# An antibody Fv against a bacterial secondary thiamine-phosphate synthase

Target, secondary thiamine-phosphate synthase: MAHVEKLTIHTSGKKTYEITDKVQNIVARSGINTGVATVFIQHTSASLIIYENADPTARVDLENFFDKLVPENLPYFTHTYEGADDMPSHIRMVLTRTSETIPIVDGRLCLGTWQGIFVFEHRRCEHSRSIVVCVM

Starting Fv: VH: QVQLVQSGAEVKKPGSSVKVSCKASGYTFSLRYMHWVRQAPGQGLEWMGEIFAYYDEKDYNQRFKGRVTITADESTSTAYMELSSLRSEDTAVYYCARDNTGKVRAFDIWGQGTLVTVSS VL: DIVMTQTPLSLSVTPGQPASISCRSSQSLVYSNGRSRLHWYLQKPGQSPQLLIYEASNRFSGVPDRFSGSGSGTDFTLKISRVEAEDVGVYYCMQGRNKPYTFGQGTKLEIK

This is the structural model for those sequences.
């Protein structure tokens, strides 16, 4: 039987937000020792990444890279009525992932030493982001 | 040349607070962890906490949580450690130390130390 | 908390002779890349600690090659091939694997 919980992650601008421990806590509550956790973000302007969680300069560089890769207000954007950061946020989401699948061994997420699960927020303002975690 | 220069020695009464400063130069202050480590007289080293100034991300040794506050001012490249509700056993030399990298967690540059004496 | 245990707690060494300091951790310090987050520091009399060895075996910049580190997992050794007068001080091992980061008790090295 699958175990499903919902997380709400509060974000305050374009940044990476680690949620690894929150997902691991859900895995622990499921009682599932060997299986799979699927993490799904229910938004089109924020995404998920599995990324390095040891040296924060890796996140600083990633965030700055995406700001340059997908600038606001490009002349061919026609989807503009929801603000200058909205169309870039959709593009960033498409270039990244909306779900992550992590094996479970001995009741723990089978992540490498430096791997974390992050919400990648693509909008400038505060948001509440809904993430569904399914353990089976 | 990389340097960490700390504020001067302090004498404090029990129950008061102390705030030690650590001014960094010679590197990008906000993009390296800064740590605080203390050493009681004749004793070993004890890690107190850390800050990554770019994100204002902090972590504390659980034994000090509630009494220690670590902050940073990027404009002056200065980290601060404030210890409240001082006790005589808080008498120690307090060091700031720079992290080598987040992956390694070795402290490659240390401040000169700040002696804090807590006596009635 | 990971407990770090050093032996011996003090050493008295004739100049030019080797010295060896042992450090044991209560839990493995190995990361997935096979490296151990074990570091060695020297605190000379009246000075701040200084980094000697990081990740068990890598000499920090400017550290003489008479210093070497070895070991993995839970058992680590710092060796000085030929002790010099400037090597006097207290040697600490530190684990950087899990917070809170913890130090060994220290090993005082003296020249006689």
């Amino acid at each position: 039987m699958a175990h499903v919980e919902k997380l709400t992650i509060h974000t305050s601008g374009k940044k990476t937000y680690e949620i690894t421990d929150k997902v691991q806590n859900i895995v622990a509550r499921s009682g599932i020792n060997t299986g799979v956790a699927t993490v799904f973000i229910q938004h089109t302007s924020a995404s998920l990444i599995i990324y390095e969680n040891a040296d924060p300069t890796a996140r600083v560089d990633l965030e700055n890279f995406f700001d340059k890769l997908v600038p606001e207000n490009l002349p061919y954007f026609t989807h503009t009525y929801e603000g200058a950061d909205d169309m870039p946020s959709h593009i960033r989401m498409v270039l990244t992932r909306t779900s992550e699948t992590i094996p479970i061994v001995d009741g723990r997420l089978c992540l490498g030493t430096w791997q974390g699960i992050f919400v990648f927020e693509h909008r400038r303002c505060e948001h509440s982001r809904s993430i569904v975690v399914c353990v089976m | 040349q990389v340097q960490l220069v700390q504020s001067g020695a302090e004498v404090k009464k029990p129950g008061s607070s102390v705030k030690v400063s650590c001014k960094a130069s010679g590197y990008t202050f906000s993009l390296r962890y800064m740590h605080w480590v203390r050493q009681a007289p004749g004793q070993g080293l004890e890690w107190m906490g850390e800050i990554f100034a770019y994100y204002d991300e902090k972590d504390y040794n659980q034994r000090f949580k509630g009494r220690v506050t670590i902050t940073a001012d990027e404009s002056t490249s200065t980290a601060y450690m404030e210890l409240s509700s001082l006790r005589s056993e808080d008498t120690a030399v307090y060091y700031c130390a720079r992290d080598n990298t987040g992956k390694v967690r070795a402290f490659d540059i240390w401040g000169q130390g700040t002696l804090v004496t807590v006596s009635s | 908390d990971i407990v770090m245990t050093q032996t011996p707690l003090s050493l008295s060494v004739t100049p030019g002779q080797p010295a060896s300091i042992s450090c044991r951790s209560s839990q493995s310090l190995v990361y997935s890349n096979g490296r151990s987050r074990l570091h060695w520091y020297l605190q000379k009399p009246g000075q701040s600690p200084q980094l000697l060895i990081y990740e068990a075996s890598n000499r920090f910049s400017g550290v003489p090659d008479r210093f070497s580190g070895s070991g993995s997992g839970t058992d680590f050794t710092l060796k000085i091939s030929r002790v010099e007068a400037e090597d006097v001080g207290v040697y600490y091992c530190m684990q950087g694997r899990n917070k809170p980061y913890t130090f060994g008790q220290g090993t005082k090295l003296e020249i006689k």

The site comprises a helical stretch of the target from Pro56 to Glu63, the nearby Lys15, and loops bearing Ala54, Asp55, Thr113 and Trp114. In the starting design, CDR-H1 and CDR-H2 of the heavy chain (VH) cover the helix, CDR-H3 reaches Glu52, Ala54 and Trp114, and CDR-L1 of the light chain (VL) meets Thr113 and Trp114. Numbering is sequential along each chain.

All structures and outcomes here come from computation, and no affinity has been measured.

## The VH loops and the target helix

Candidate 1 carries VH Y55D in CDR-H2 and VH K103M in CDR-H3. It ranks far worse than the starting design. VH Tyr55 lies against target Lys15, Pro56, Arg59, Val60 and Glu63, hydrogen bonding to Glu63 and the Val60 backbone. VH Lys103 forms a salt bridge with target Glu52 and touches Ala54 and Trp114. Aspartate lacks the ring's reach and methionine lacks the charge, so either loss could matter. The candidate has no reliable placement on the target.

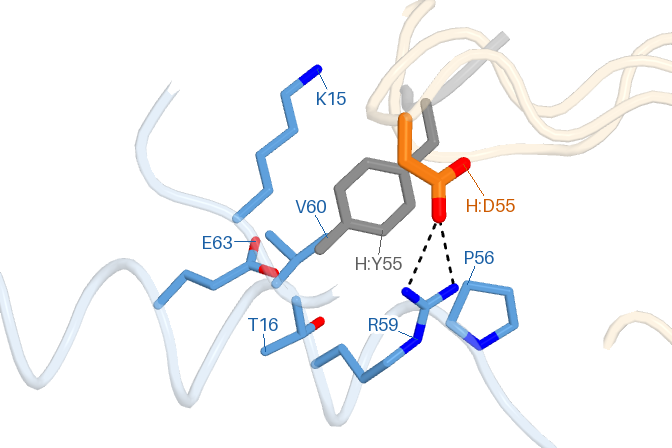
VH Y55D near target Lys15, Pro56, Arg59, Val60 and Glu63, with the old side chain gray, the new one orange and target residues blue. The close-ups each come from a single predicted structure, whose polar contacts are dashed; a bond that most other predictions lack is treated as absent in the text.

Candidate 2 combines VH Y33N, Y54L and G102L with VL N33Y. Predicted affinity decreases sharply. In the starting design, VH Tyr33 rests on target Pro56 and VH Tyr54 on target Val60. VH Gly102 grazes target Ala54 and Asp55, and VL Asn33 grazes target Trp114. The new contacts cannot be trusted, but less nonpolar cover for the proline and crowding at the former glycine are plausible costs.

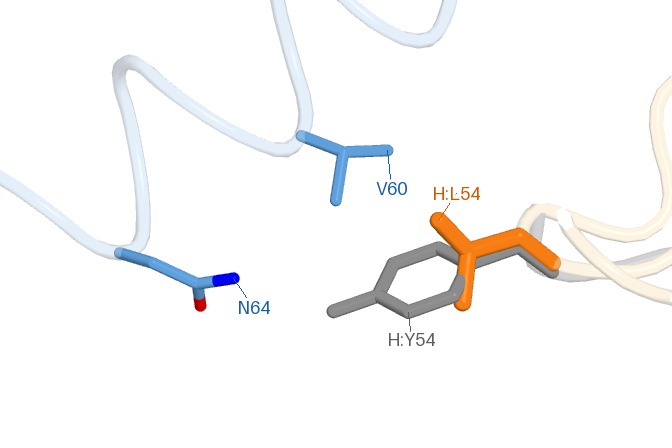
VH Y54L beside target Val60 and Asn64, with the candidate laid onto the earlier design's pose.

With VH Y33W and Y55R, candidate 3 is predicted to bind much worse. No dependable complex emerges. Tryptophan enlarges the ring facing target Pro56, while arginine puts a flexible, positive side chain where VH Tyr55 lies beside target Lys15 and Arg59. Crowding and charge repulsion are both possible.

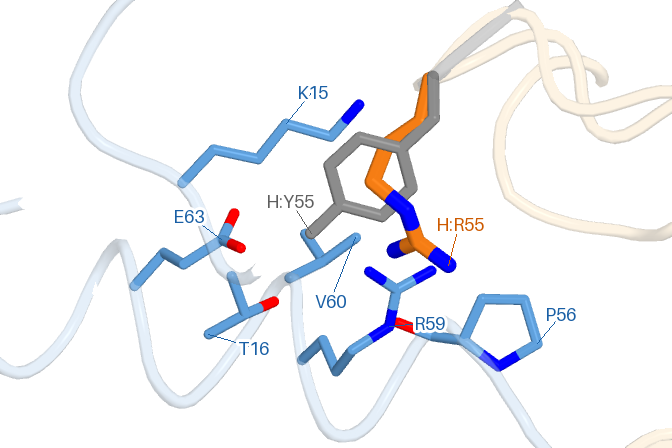
VH Y55R near target Lys15, Arg59, Val60 and Glu63, superimposed on the earlier design's pose.

Candidate 4 makes the replacements VH L31V, Y55R and T101A, plus VL S32T, and ranks far worse. Besides removing the tyrosine's contacts, it shortens VH Leu31, which touches target Val60, and VH Thr101, which skims target Asp55. It also alters VL Ser32, a hydrogen-bond partner of target Thr113. Its placement is too uncertain to show what survives, and the starting design remains the best design so far.

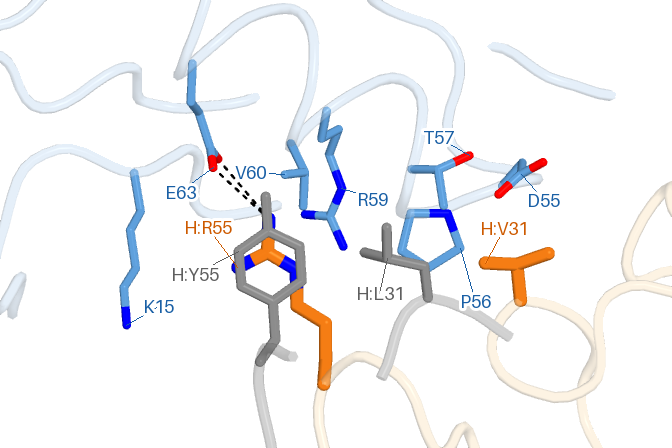
VH Y55R and L31V with target Lys15, Pro56, Thr57, Arg59, Val60 and Glu63.

## The Trp114 loop and the Lys15–Arg59 patch

Candidate 5 pairs VL R37Q in CDR-L1 with VL Y101F in CDR-L3. Predicted affinity increases. VL Arg37 only brushes target Trp114, and glutamine keeps no lasting contact in this model. Neither ring at VL position 101 engages the target steadily. The pair removes a positive charge and a hydroxyl, but direct contacts do not explain the gain. Both replacements carry forward.

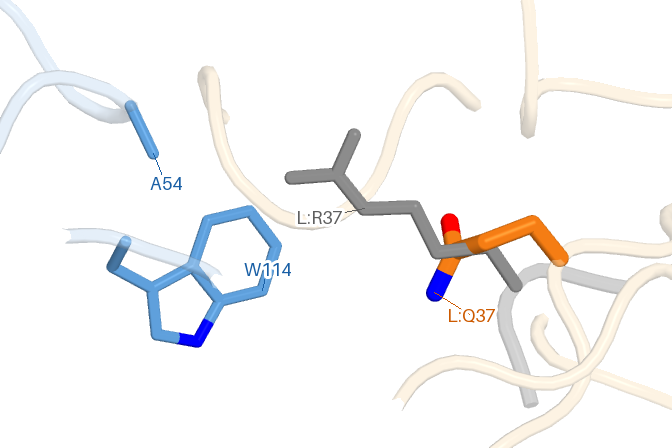
VL R37Q with target Ala54 and Trp114.

Candidate 6 adds VH Y33V, E57D and G102P with VL N33Q, and ranks worse than the best design so far. VH Val33 loses the tyrosine's contact with target Pro56. VH Glu57 forms salt bridges with target Lys15 and Arg59, whereas the shorter aspartate reaches only Arg59. VL Gln33 makes no stable contact, and target Thr113 loses its packing with VL Tyr31 and its hydrogen bond with VL Ser32. New contacts, including VH Pro102 against target Asp55 and Pro56, apparently do not compensate.

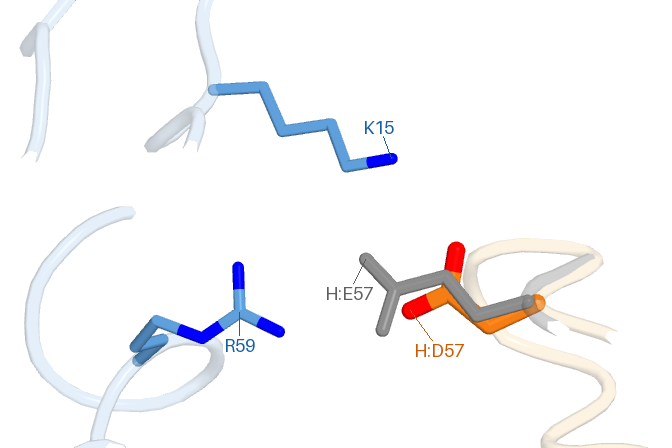
VH E57D opposite target Lys15 and Arg59.

VH E57D and G102Y make up candidate 7, whose predicted affinity decreases greatly. The acid facing target Lys15 and Arg59 is shortened, and a large ring replaces the glycine beside target Ala54 and Asp55. CDR-H3 may lack room for it, although there is no credible pose in which to check.

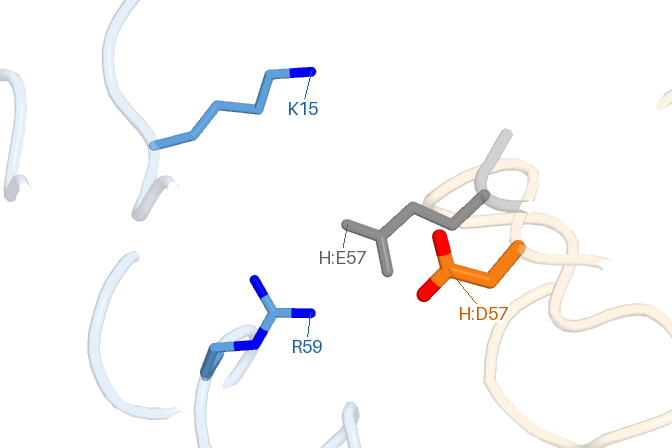
Target Lys15 and Arg59 around VH E57D.

Candidate 8 changes VL alone, with S32D, N33K and R35K in CDR-L1 and R97I in CDR-L3. It is predicted to bind better. VL Asp32 trades the serine's hydrogen bond to target Thr113 for packing against target Trp114, and VL Tyr31 also leaves that threonine. VL Lys33, Lys35 and Ile97 have no persistent contacts here. The shift toward the tryptophan may help, but no single replacement can be credited. This becomes the best design so far.

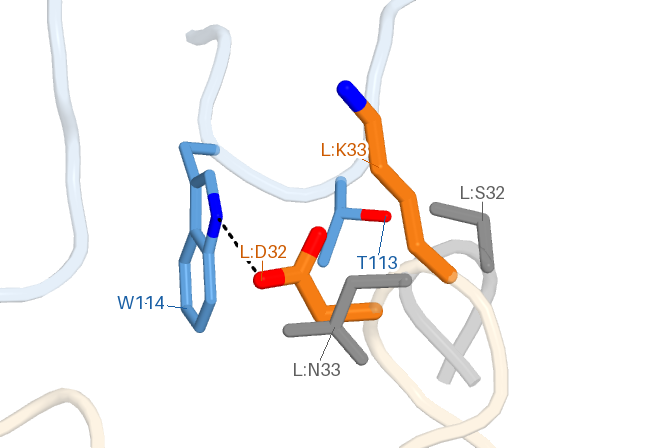
VL S32D and N33K beside target Thr113 and Trp114.

## The VH contacts around Pro56 and Val60

Candidate 9 brings together VH Y33L, K58A and K103G and VL N98Q. Its rank is about unchanged. VH Leu33 preserves the contact with target Pro56. VH Gly103 gives up the lysine's packing and its salt bridge to target Glu52, but its backbone hydrogen bonds to target Asp55. VH Phe52 gains target Thr57 and Val60, VH Arg105 bonds to the target Ala54 backbone, and VL Asp32 leaves target Trp114. VH position 58 and VL position 98 stay out of steady contact. Gains and losses may cancel, and nothing is kept.

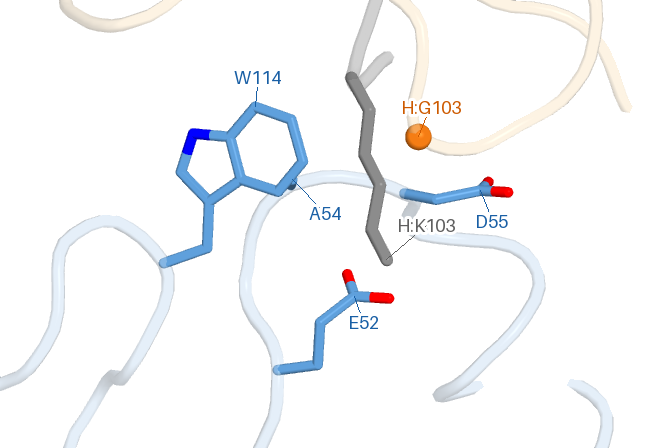
VH K103G with target Glu52, Ala54, Asp55 and Trp114.

For candidate 10, with VH L31G, F52I, Y54F and Y55L, predicted affinity decreases steeply. The original side chains together cover target Pro56, Thr57 and Val60. Glycine removes the side chain at VH position 31, and leucine cannot supply the hydroxyl of VH Tyr55. The Fv finds no convincing position, suggesting that nonpolar character alone is not enough to fit this helix.

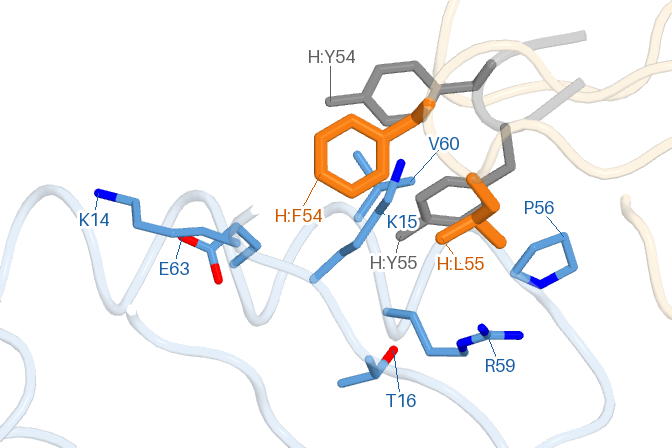
VH Y55L and Y54F near target Lys15, Pro56, Arg59, Val60 and Glu63.

Candidate 11 has VH Y55N and E57W, both in CDR-H2. It ranks far worse. Asparagine can hydrogen bond but offers much less surface than tyrosine, and tryptophan cannot form the glutamate's salt bridges to target Lys15 and Arg59. These are likely costs, though the modelled complex is unreliable.

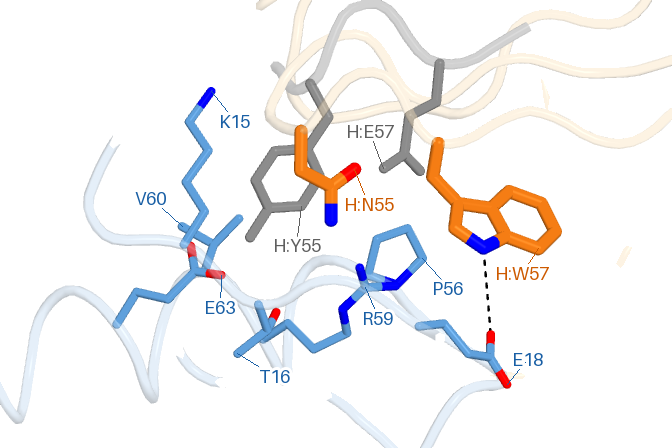
VH Y55N and E57W with target Lys15, Glu18, Arg59, Val60 and Glu63.

Candidate 12 carries VH Y33F, F52V and T101S with VL D32E, and is predicted to bind about as well as the best design so far. VH Phe33 and Val52 both still touch target Pro56, which seems to accept varied nonpolar partners. VH Ser101 gains a hydrogen bond to target Asp55, while VL Glu32 loses target Trp114. Among other shifts, target Lys15 exchanges its salt bridge with VH Glu57 for contacts with VH Tyr54. The replacements are not retained.

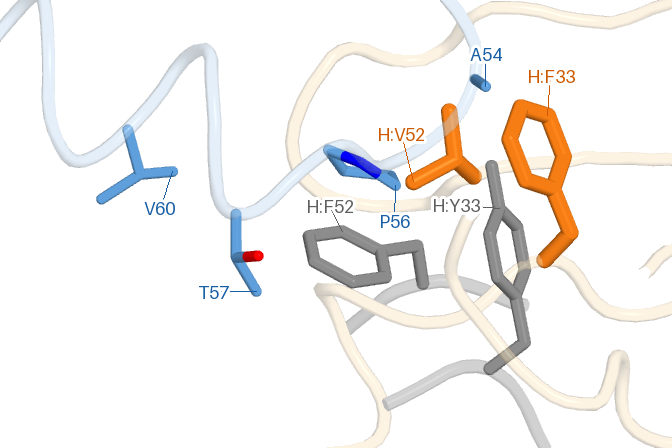
VH F52V and Y33F around target Ala54, Pro56, Thr57 and Val60.

## The Ala54–Asp55 loop and the start of the helix

Candidate 13 joins VH K103G to VL G96N in CDR-L3. Predicted affinity decreases. The lysine's contacts with target Glu52, Ala54 and Trp114 vanish, leaving a glycine that just grazes target Asp55. VL position 96 has no regular contact before or after. VH Glu57 loses target Lys15, and VL Asp32 loses target Trp114. These losses seem to outweigh new packing of VH Tyr54 against target Lys15 and a backbone hydrogen bond from VH Gly102 to target Asp55.

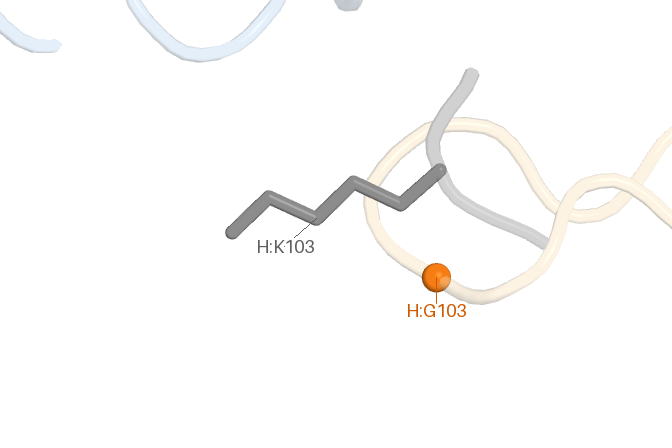
VH K103G, with the old binder laid onto the new pose and no target residue near enough to draw.

With VH G102S and VL D32P, candidate 14 ranks worse. VH Ser102 touches and hydrogen bonds to target Asp55, which the glycine only brushes, while VL Pro32 drops the contact with target Trp114. Proline may constrain CDR-L1, or CDR-H3 may need glycine's flexibility. Either way, an added hydrogen bond does not guarantee a gain.

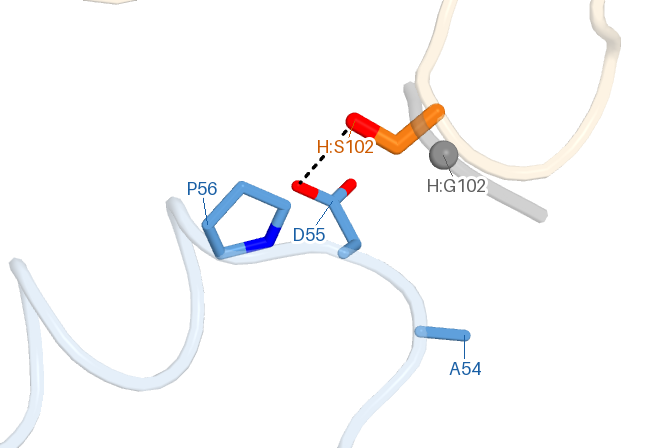
VH G102S beside target Ala54, Asp55 and Pro56.

Candidate 15 combines VH Y33L and VL G96N. It is predicted to bind better, and both replacements are kept. VH Leu33 stays against target Pro56, while VL Asn96 makes no sustained contact. VH Phe52 extends onto target Thr57 and Val60, and VH Thr101 meets target Pro56. VH Tyr55 leaves that proline, and VH Lys103 loses target Glu52. The smaller leucine may let its neighbours settle against the helix. This fits the similar VH Phe52 shift in candidate 9, but Y33L is never tested alone.

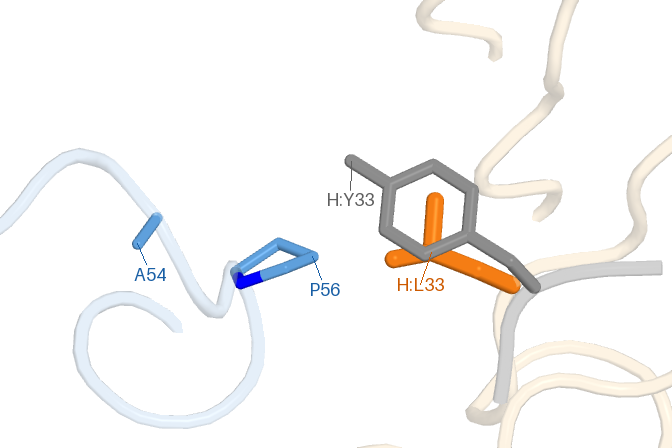
VH Y33L next to target Ala54 and Pro56.

## The whole interface

Candidate 15 is the best overall and ranks far better than the starting design. It carries VH Y33L and VL S32D, N33K, R35K, R37Q, G96N, R97I and Y101F.

Final Fv: VH: QVQLVQSGAEVKKPGSSVKVSCKASGYTFSLRLMHWVRQAPGQGLEWMGEIFAYYDEKDYNQRFKGRVTITADESTSTAYMELSSLRSEDTAVYYCARDNTGKVRAFDIWGQGTLVTVSS VL: DIVMTQTPLSLSVTPGQPASISCRSSQSLVYDKGKSQLHWYLQKPGQSPQLLIYEASNRFSGVPDRFSGSGSGTDFTLKISRVEAEDVGVYYCMQNINKPFTFGQGTKLEIK

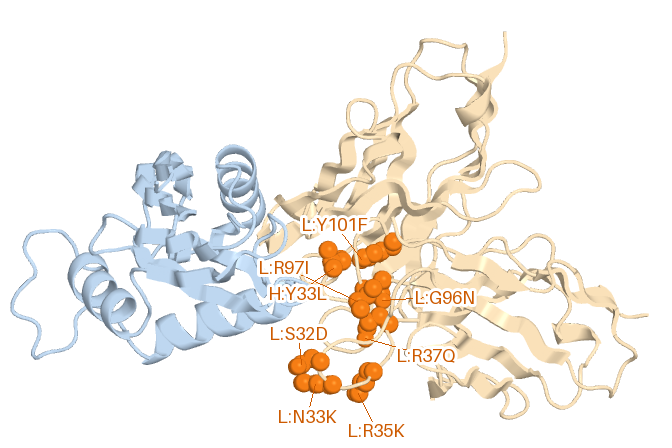
The final complex, with the target pale blue, the binder pale orange and side chains that differ from the start as orange spheres.

The predictions favor nonpolar cover over target Pro56, Thr57 and Val60, supplied by VH Leu31, Leu33, Phe52 and Tyr54 with help from VH Thr101. They favor tyrosine at VH position 55, combining broad packing with hydrogen bonds to target Glu63 and the Val60 backbone. At VH position 57 they favor glutamate, long enough to bridge target Lys15 and Arg59.

At the target's Ala54–Asp55 loop, the favored arrangement uses backbone hydrogen bonds, from VH Gly102 to target Asp55 and from VH Arg105 to target Ala54. The VH Lys103 salt bridge appears dispensable. Target Trp114 is surrounded by the ring of VL Tyr31 and by uncharged VL Gln37 and Ile97. The latter two touch it in the final model, although neither does steadily when introduced.

The predictions disfavor designs that replace VH Tyr55 or Glu57, add a side chain at VH Gly102, or put proline at VL position 32. Every candidate changes several residues at once, so these preferences are inferences from combinations.